Minibinder variants against a TetR family transcriptional regulator

The starting design is an 89-residue, largely helical minibinder, and its modelled placement on the target is too uncertain to say how it sits. The target is a TetR family transcriptional regulator from Pseudomonadota, possibly just one domain of it. All structures and binding effects here are computed, and none is measured.

Target sequence: MSRTSFYWVFEDRDALLNALLGRWKSKNTGNWITRTEVYADNVCEAVLNVFDCWFDDSVFDSPFESAIRGWALQSPEVAREVAEDDRLRIAALIALFERFDYGRATADVRARAMYLAQIGYASTQAREDISIRMMRVADYVEVFTGLKSGDRDLQRFFSRING

Starting design: PPPPSPEEREKERFKKILRLILIALEVRGNPDERESALDRLERQFPPDGDDPDDNAMLFVIEPVVDSDDPEAAREFKAEVRRILRALDE

Structure prediction before any mutation:
Amino acid sequence: MSRTSFYWVFEDRDALLNALLGRWKSKNTGNWITRTEVYADNVCEAVLNVFDCWFDDSVFDSPFESAIRGWALQSPEVAREVAEDDRLRIAALIALFERFDYGRATADVRARAMYLAQIGYASTQAREDISIRMMRVADYVEVFTGLKSGDRDLQRFFSRING
Amino acid sequence: PPPPSPEEREKERFKKILRLILIALEVRGNPDERESALDRLERQFPPDGDDPDDNAMLFVIEPVVDSDDPEAAREFKAEVRRILRALDE
Repeated sequence: MSRTSFYWVFEDRDALLNALLGRWKSKNTGNWITRTEVYADNVCEAVLNVFDCWFDDSVFDSPFESAIRGWALQSPEVAREVAEDDRLRIAALIALFERFDYGRATADVRARAMYLAQIGYASTQAREDISIRMMRVADYVEVFTGLKSGDRDLQRFFSRING
Repeated sequence: PPPPSPEEREKERFKKILRLILIALEVRGNPDERESALDRLERQFPPDGDDPDDNAMLFVIEPVVDSDDPEAAREFKAEVRRILRALDE
């Protein structure tokens, strides 16, 4: 391939790569941050609002997330973009926990634990039935918040995901 | 006219890729048509190619096409059309 062909091909591919990254950032990071900012009466409800990202691919596109992260293993440029969006998503979760009076140190750990669980789940891509995942919701909320969910909050979440 | 240079052939391949992405997004509600469009798209990435970014790009495009999010699909179509117009200039 000539020098001219090499530069032209990479420039056009960069445009498509940037469009794909832009869509990924706008959808997955944008919706994650929006969900962390949804009004909630308590931290369990706030965490359940973020769980929309776990259970609704139209909110957080898990196959797309997995594909982008796979791409990052081979591309330092994509890896840098993923790391920046990881930072933004974690910061939004820390702010969520701090709004409910968690101290900064515990908010950081809880936010990271919750986020890494989400990304780990997205990377394994639907290895479990959604009904099995739904059975664990209350226990996951307790793991991340240290508090038991109210039955009303759980029923509103189940109705939202199933309806 | 003279035969296309390697650069012109690669530009035309990339334009074809962009057009096939638009087709795949348009037919995404029909599984048979979507599968056909994705098959045509895969053929633009030669099997003997060893460019890791080509392989990664195809792998990323498929979930975007399969996404059940009409607004995001419209936004991505608009961006792909913009890139295609710029290549035609």

Each variant makes one change to the binder and is compared with the baseline, the best design up to that point.

Variant 1. A56L puts a larger, branched side chain in the binder's third helix. With the starting placement uncertain, A56 has no contacts that can be assigned. Bottom line on A56L: poorer predicted binding. The variant also lacks a reliable placement, so contacts cannot explain the loss. A56 stays.

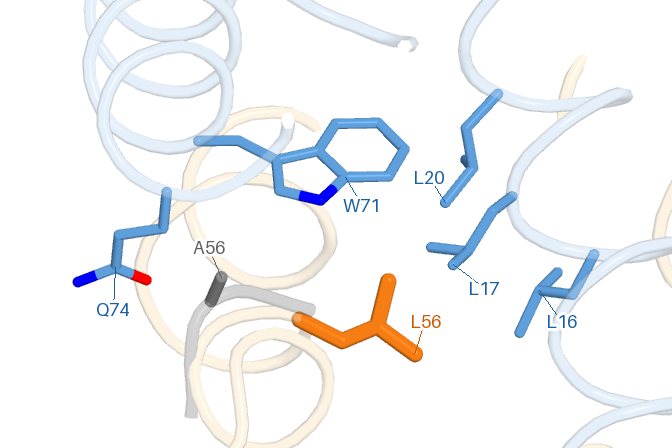
The A56L change near target L16, L17, L20, W71 and Q74, with the old side chain in gray, the new one in orange and target residues in blue. The close-ups each come from a single predicted structure, whose polar contacts are dashed; the text follows the consensus of the predictions, so the two can differ.

Variant 2. D54E lengthens an acidic side chain in the third helix by one methylene. D54 likewise has no known partner. Predicted affinity for the target improves. The binder now takes up a definite position, with E54 lying against target R13 and forming a salt bridge to it. The extra reach may bring the carboxylate to the arginine more easily, and glutamate also suits a helix better than aspartate does. D54E enters the baseline.

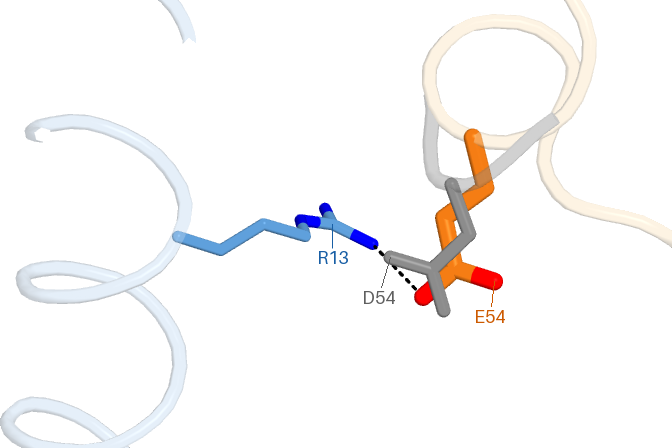
The D54E change, shown with target R13.

Variant 3. D53M replaces the neighboring acid with a flexible hydrophobic residue. Binder D53 rests against target L17 and hydrogen-bonds to target W71. As far as predicted binding goes, D53M is strongly detrimental. The complex no longer has a dependable arrangement. Methionine is a poor substitute for a carboxylate as an acceptor for the tryptophan's ring NH, so the lost hydrogen bond is a likely cause. D53 is retained.

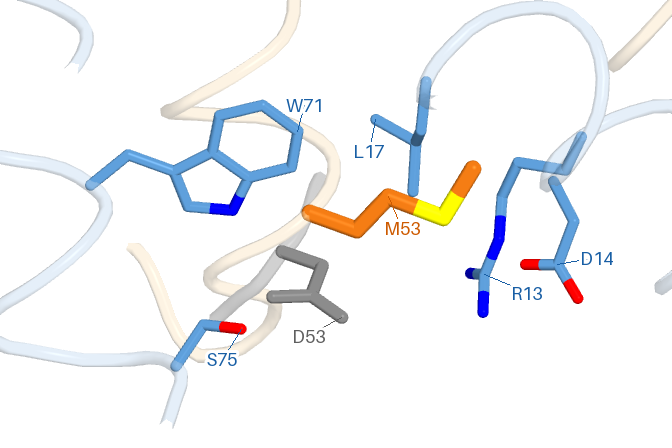
The D53M variant laid onto the earlier design's pose, with target R13, D14, L17, W71 and S75.

Variant 4. I83V removes one carbon from a side chain in the binder's fourth helix, where I83 contacts target A15 and L16. The variant's affinity is estimated to be lower than the baseline's. Its position on the target becomes uncertain. Valine may be too short to cover this hydrophobic patch, though that cannot be checked without a trustworthy placement. I83 remains.

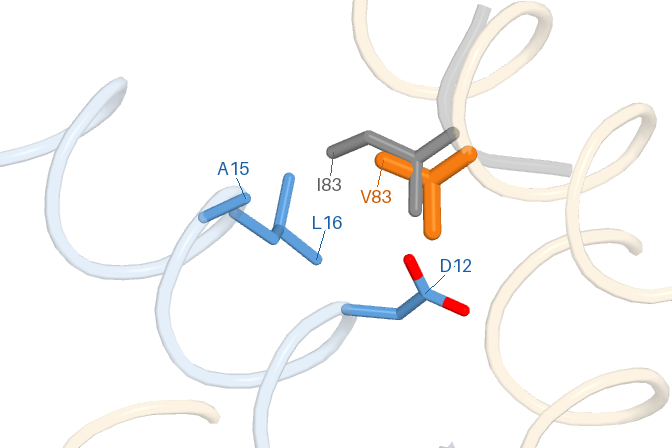
The I83V change beside target D12, A15 and L16.

Variant 5. P63M exchanges a proline in the third helix for methionine. Binder P63 sits against the target's own P63 and its F64. Swapping in P63M is predicted to make the design a much stronger binder. M63 keeps both partners and extends to target A67. Elsewhere, binder M57 gains contact with target W71, and binder F59 with target A67. Binder D53 forms a salt bridge to target R13 as binder D51 and E54 lose theirs, and binder V60 leaves target F64. Methionine probably fills this nonpolar surface better, and it restores a backbone NH that may steady the helix. P63M is carried forward.

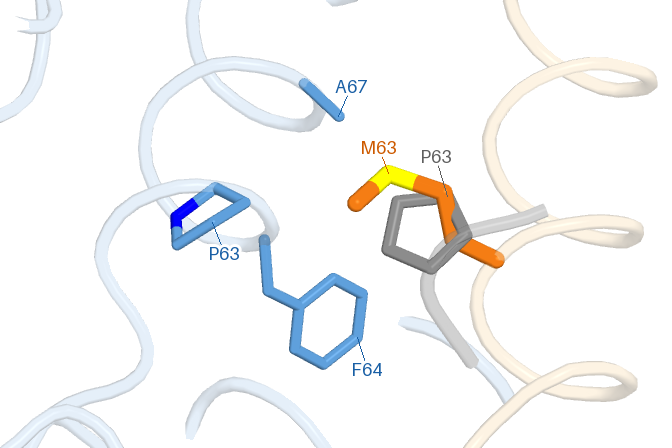
The binder's P63M change, with target P63, F64 and A67.

Variant 6. F14L trades an aromatic ring for a smaller aliphatic group in the binder's first helix. F14 touches target D12, R13 and L16. Given F14L, the variant is expected to surpass the baseline in binding. Of those partners L14 keeps only D12, while binder E54 regains its salt bridge to target R13. One reading is that the ring crowds the arginine, and leucine leaves it room to pair with the acid. F14L joins D54E and P63M in the baseline.

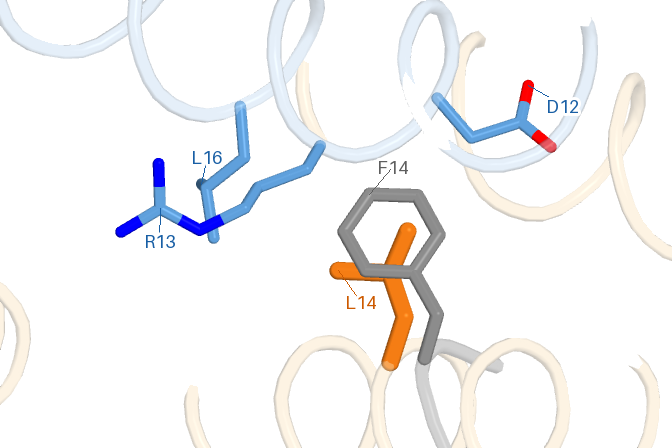
The F14L change next to target D12, R13 and L16.

Variant 7. E54W puts a bulky, uncharged indole in place of the glutamate that is salt-bridged to target R13. Bottom line on E54W: far poorer predicted binding. W54 only grazes the arginine, and the binder shifts on the target. Binder D51 picks up a salt bridge to target R13, but binder E7, V60 and V64 lose contact with target F6, A67 and L20, respectively. Tryptophan can stack with arginine, yet here it seems to give up the charge pair and disturb the wider fit. E54 stays.

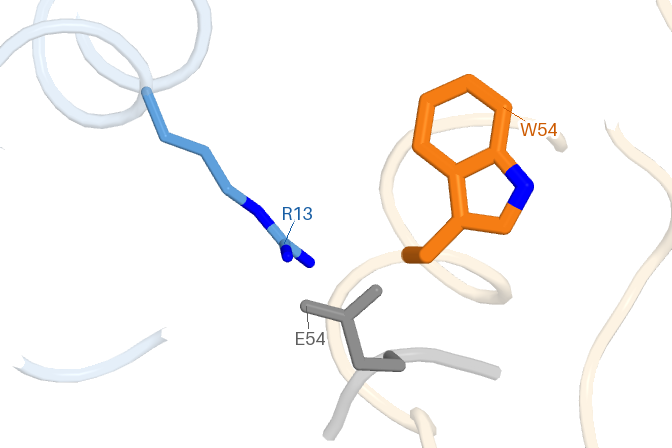
The E54W change, shown with target R13.

Variant 8. E54D returns this position to its starting aspartate, now alongside M63 and L14. E54 ion-pairs with target R13 in the baseline. Predicted affinity for the target worsens. D54 still makes the salt bridge, so the contacts alone do not account for the drop. The result agrees with variant 2 and suggests that glutamate offers more than charge, perhaps easier geometry or a steadier helix. The baseline keeps E54.

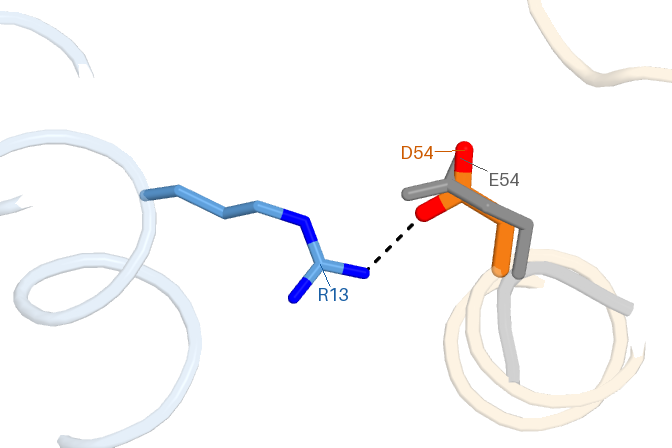
The E54D change alongside target R13.

Variant 9. A56G removes the methyl group with which binder A56 meets target W71. For predicted binding, A56G is highly unfavorable. G56 hardly reaches the tryptophan. Glycine probably costs both a snug nonpolar contact and some helix rigidity. Since leucine also fares worse here, albeit in the starting design, the position appears to suit a small side chain. A56 is kept.

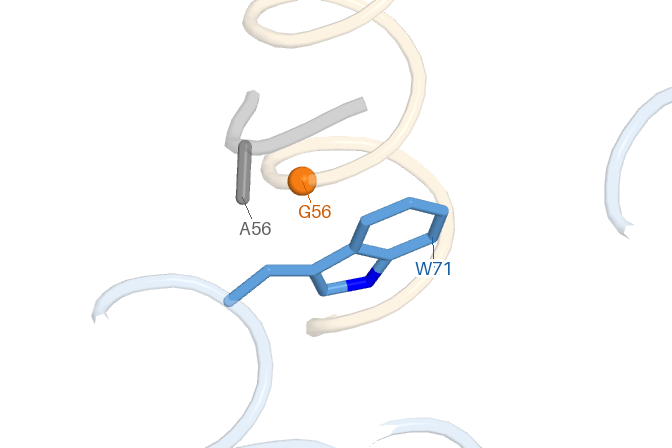
The A56G change next to target W71.

Variant 10. V60A shrinks a third-helix residue that nestles among target L20, A67, I68 and W71. The V60A variant's estimated affinity is below that of the baseline. A60 reaches only W71. Binder M57 also loses target L16 and L20, and binder E7 loses target F6. A new salt bridge from binder D69 to target K27 does not make up the difference. Alanine likely leaves a gap in the middle of the hydrophobic interface, and V60 is retained.

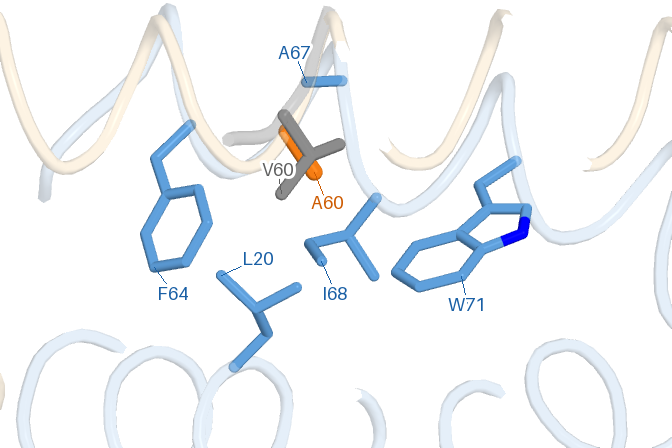
The V60A change among target L20, F64, A67, I68 and W71.

Variant 11. M63A cuts back the methionine that spans target P63, F64 and A67. Swapping in M63A is expected to leave a much weaker binder. A63 only brushes those residues. Binder V60 gains target F64, and binder S67 hydrogen-bonds to target D61. Binder E7 moves from target F6 to S5, and binder M57 loses target L17. Alanine is an excellent helix former, so methionine's advantage in variant 5 probably owes much to its long nonpolar side chain, beyond the removal of proline. M63 remains.

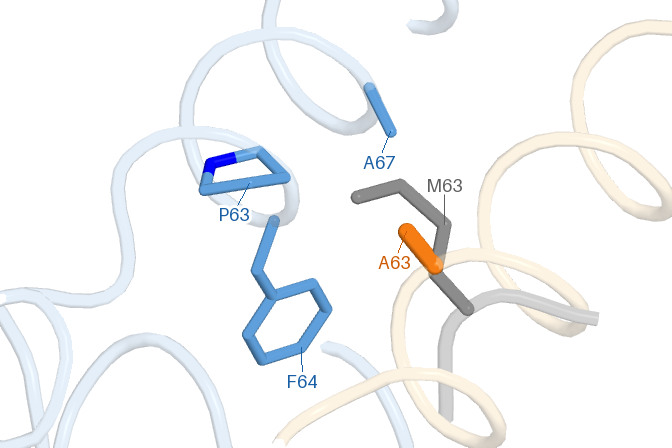
The binder's M63A change, with target P63, F64 and A67.

Variant 12. L14I keeps the side chain's size but moves its branch closer to the backbone. Binder L14 contacts target D12. With L14I, predicted binding falls short of the baseline. I14 touches target R13 as well as D12, and the binder's own R13 comes close to target R13, bringing like charges together. Binder L18 and M57 both lose target L16, and binder E7 loses target F6, although binder D69 gains a salt bridge to target K27. Both phenylalanine and isoleucine touch the target arginine and do worse than leucine, which hints that this position should stay clear of it. L14 stays.

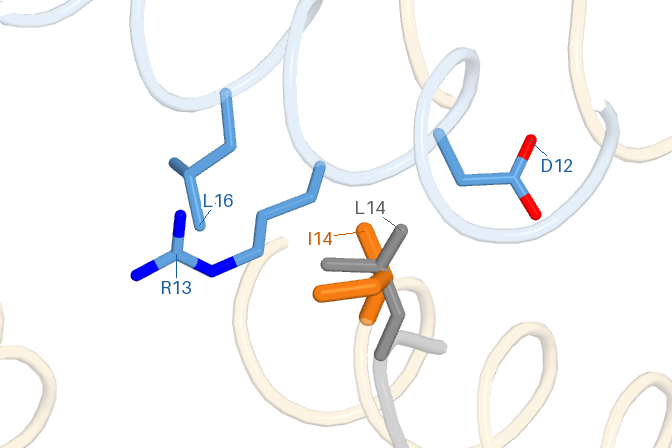
The L14I change near target D12, R13 and L16.

Variant 13. E10S replaces a long acidic residue in the first helix with a short polar one. Binder E10 leans on target V9. Bottom line on E10S: much poorer predicted binding. S10 is left almost out of reach of V9. Binder E54 loses its salt bridge to target R13, binder E7 loses target F6 and binder M57 loses target L17, while binder V60 gains target F64. Glutamate's methylenes may supply useful nonpolar contact, and serine's weaker helix preference could contribute to the wider disturbance. E10 is kept.

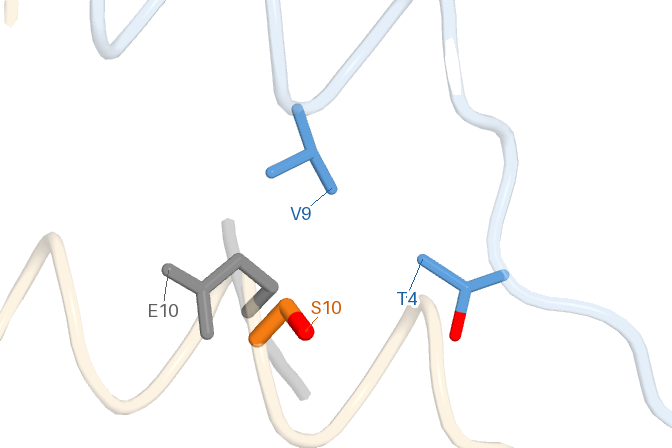
The E10S change, with target T4 and V9.

Variant 14. L87W enlarges a residue near the end of the fourth helix, where L87 lies against target D12. Computed affinity for the target worsens. W87 has the same partner and gains no other, so the contacts offer no clear explanation. A large ring may simply be awkward beside this charged residue. L87 is retained.

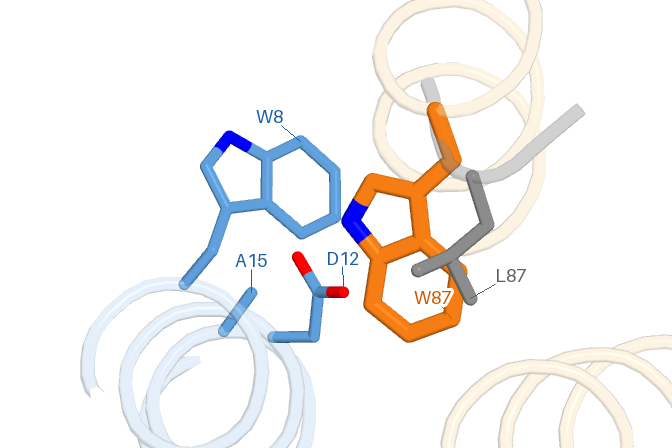
The L87W change beside target W8, D12 and A15.

Variant 15. E54P places proline in the third helix at the glutamate that pairs with target R13. As far as predicted binding goes, E54P is severely detrimental. The binder can no longer be placed reliably. Proline removes the negative charge and restricts the backbone, and either could be responsible. E54 stays.

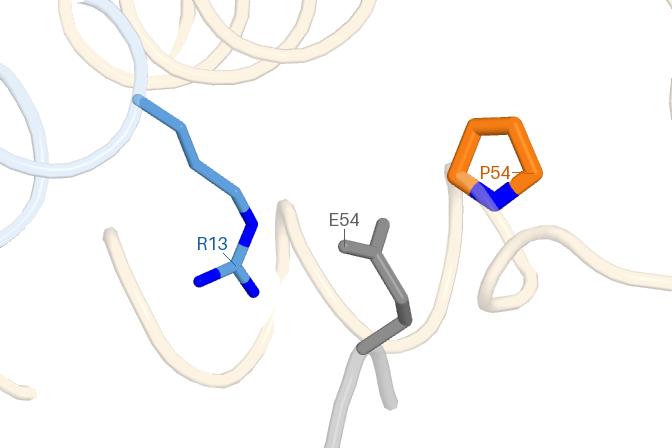
The E54P variant laid onto the earlier design's pose, with target R13.

The best design overall is variant 6, carrying F14L, D54E and P63M. It is predicted to bind far better than the starting design, and its interface is modelled with confidence.

Final design: PPPPSPEEREKERLKKILRLILIALEVRGNPDERESALDRLERQFPPDGDDPDENAMLFVIEMVVDSDDPEAAREFKAEVRRILRALDE

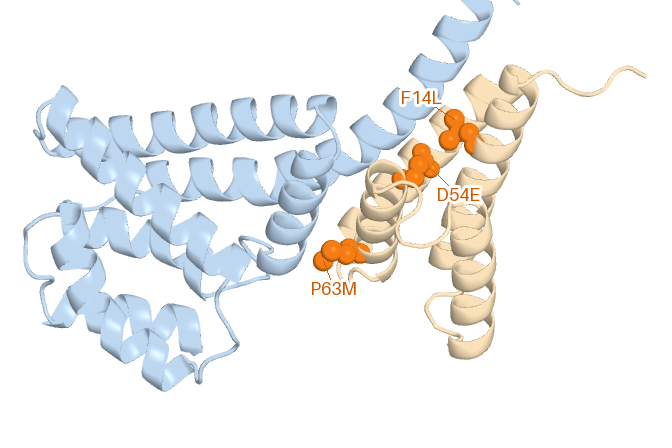
The whole final complex, with the target in pale blue, the binder in pale orange and the side chains changed by F14L, D54E and P63M as orange spheres.

The predictions favor a binder that lays a hydrophobic helix face across target L16, L17, L20, P63, F64, A67, I68 and W71. The binder's third helix provides this face, with a small alanine at 56, valine at 60 and a long methionine at 63. Binder M57, F59, I61 and V64 complete the modelled surface, though none is varied here.

Beside that surface, the predictions favor acids: binder D53 pairs with target R13 and hydrogen-bonds to target W71, and glutamate at binder position 54 outperforms aspartate against the same arginine. On the flanking helices, the preferred binder residues are E10 against target V9, L14 and L87 against target D12, and I83 against target A15.

The changes to avoid, on these predictions, are shortening binder residues 10, 60, 63 or 83, removing the charge at 53 or 54, and putting glycine or leucine at 56. Extra bulk at 87 is also disfavored, as is a ring or beta-branched side chain at 14 that may crowd target R13.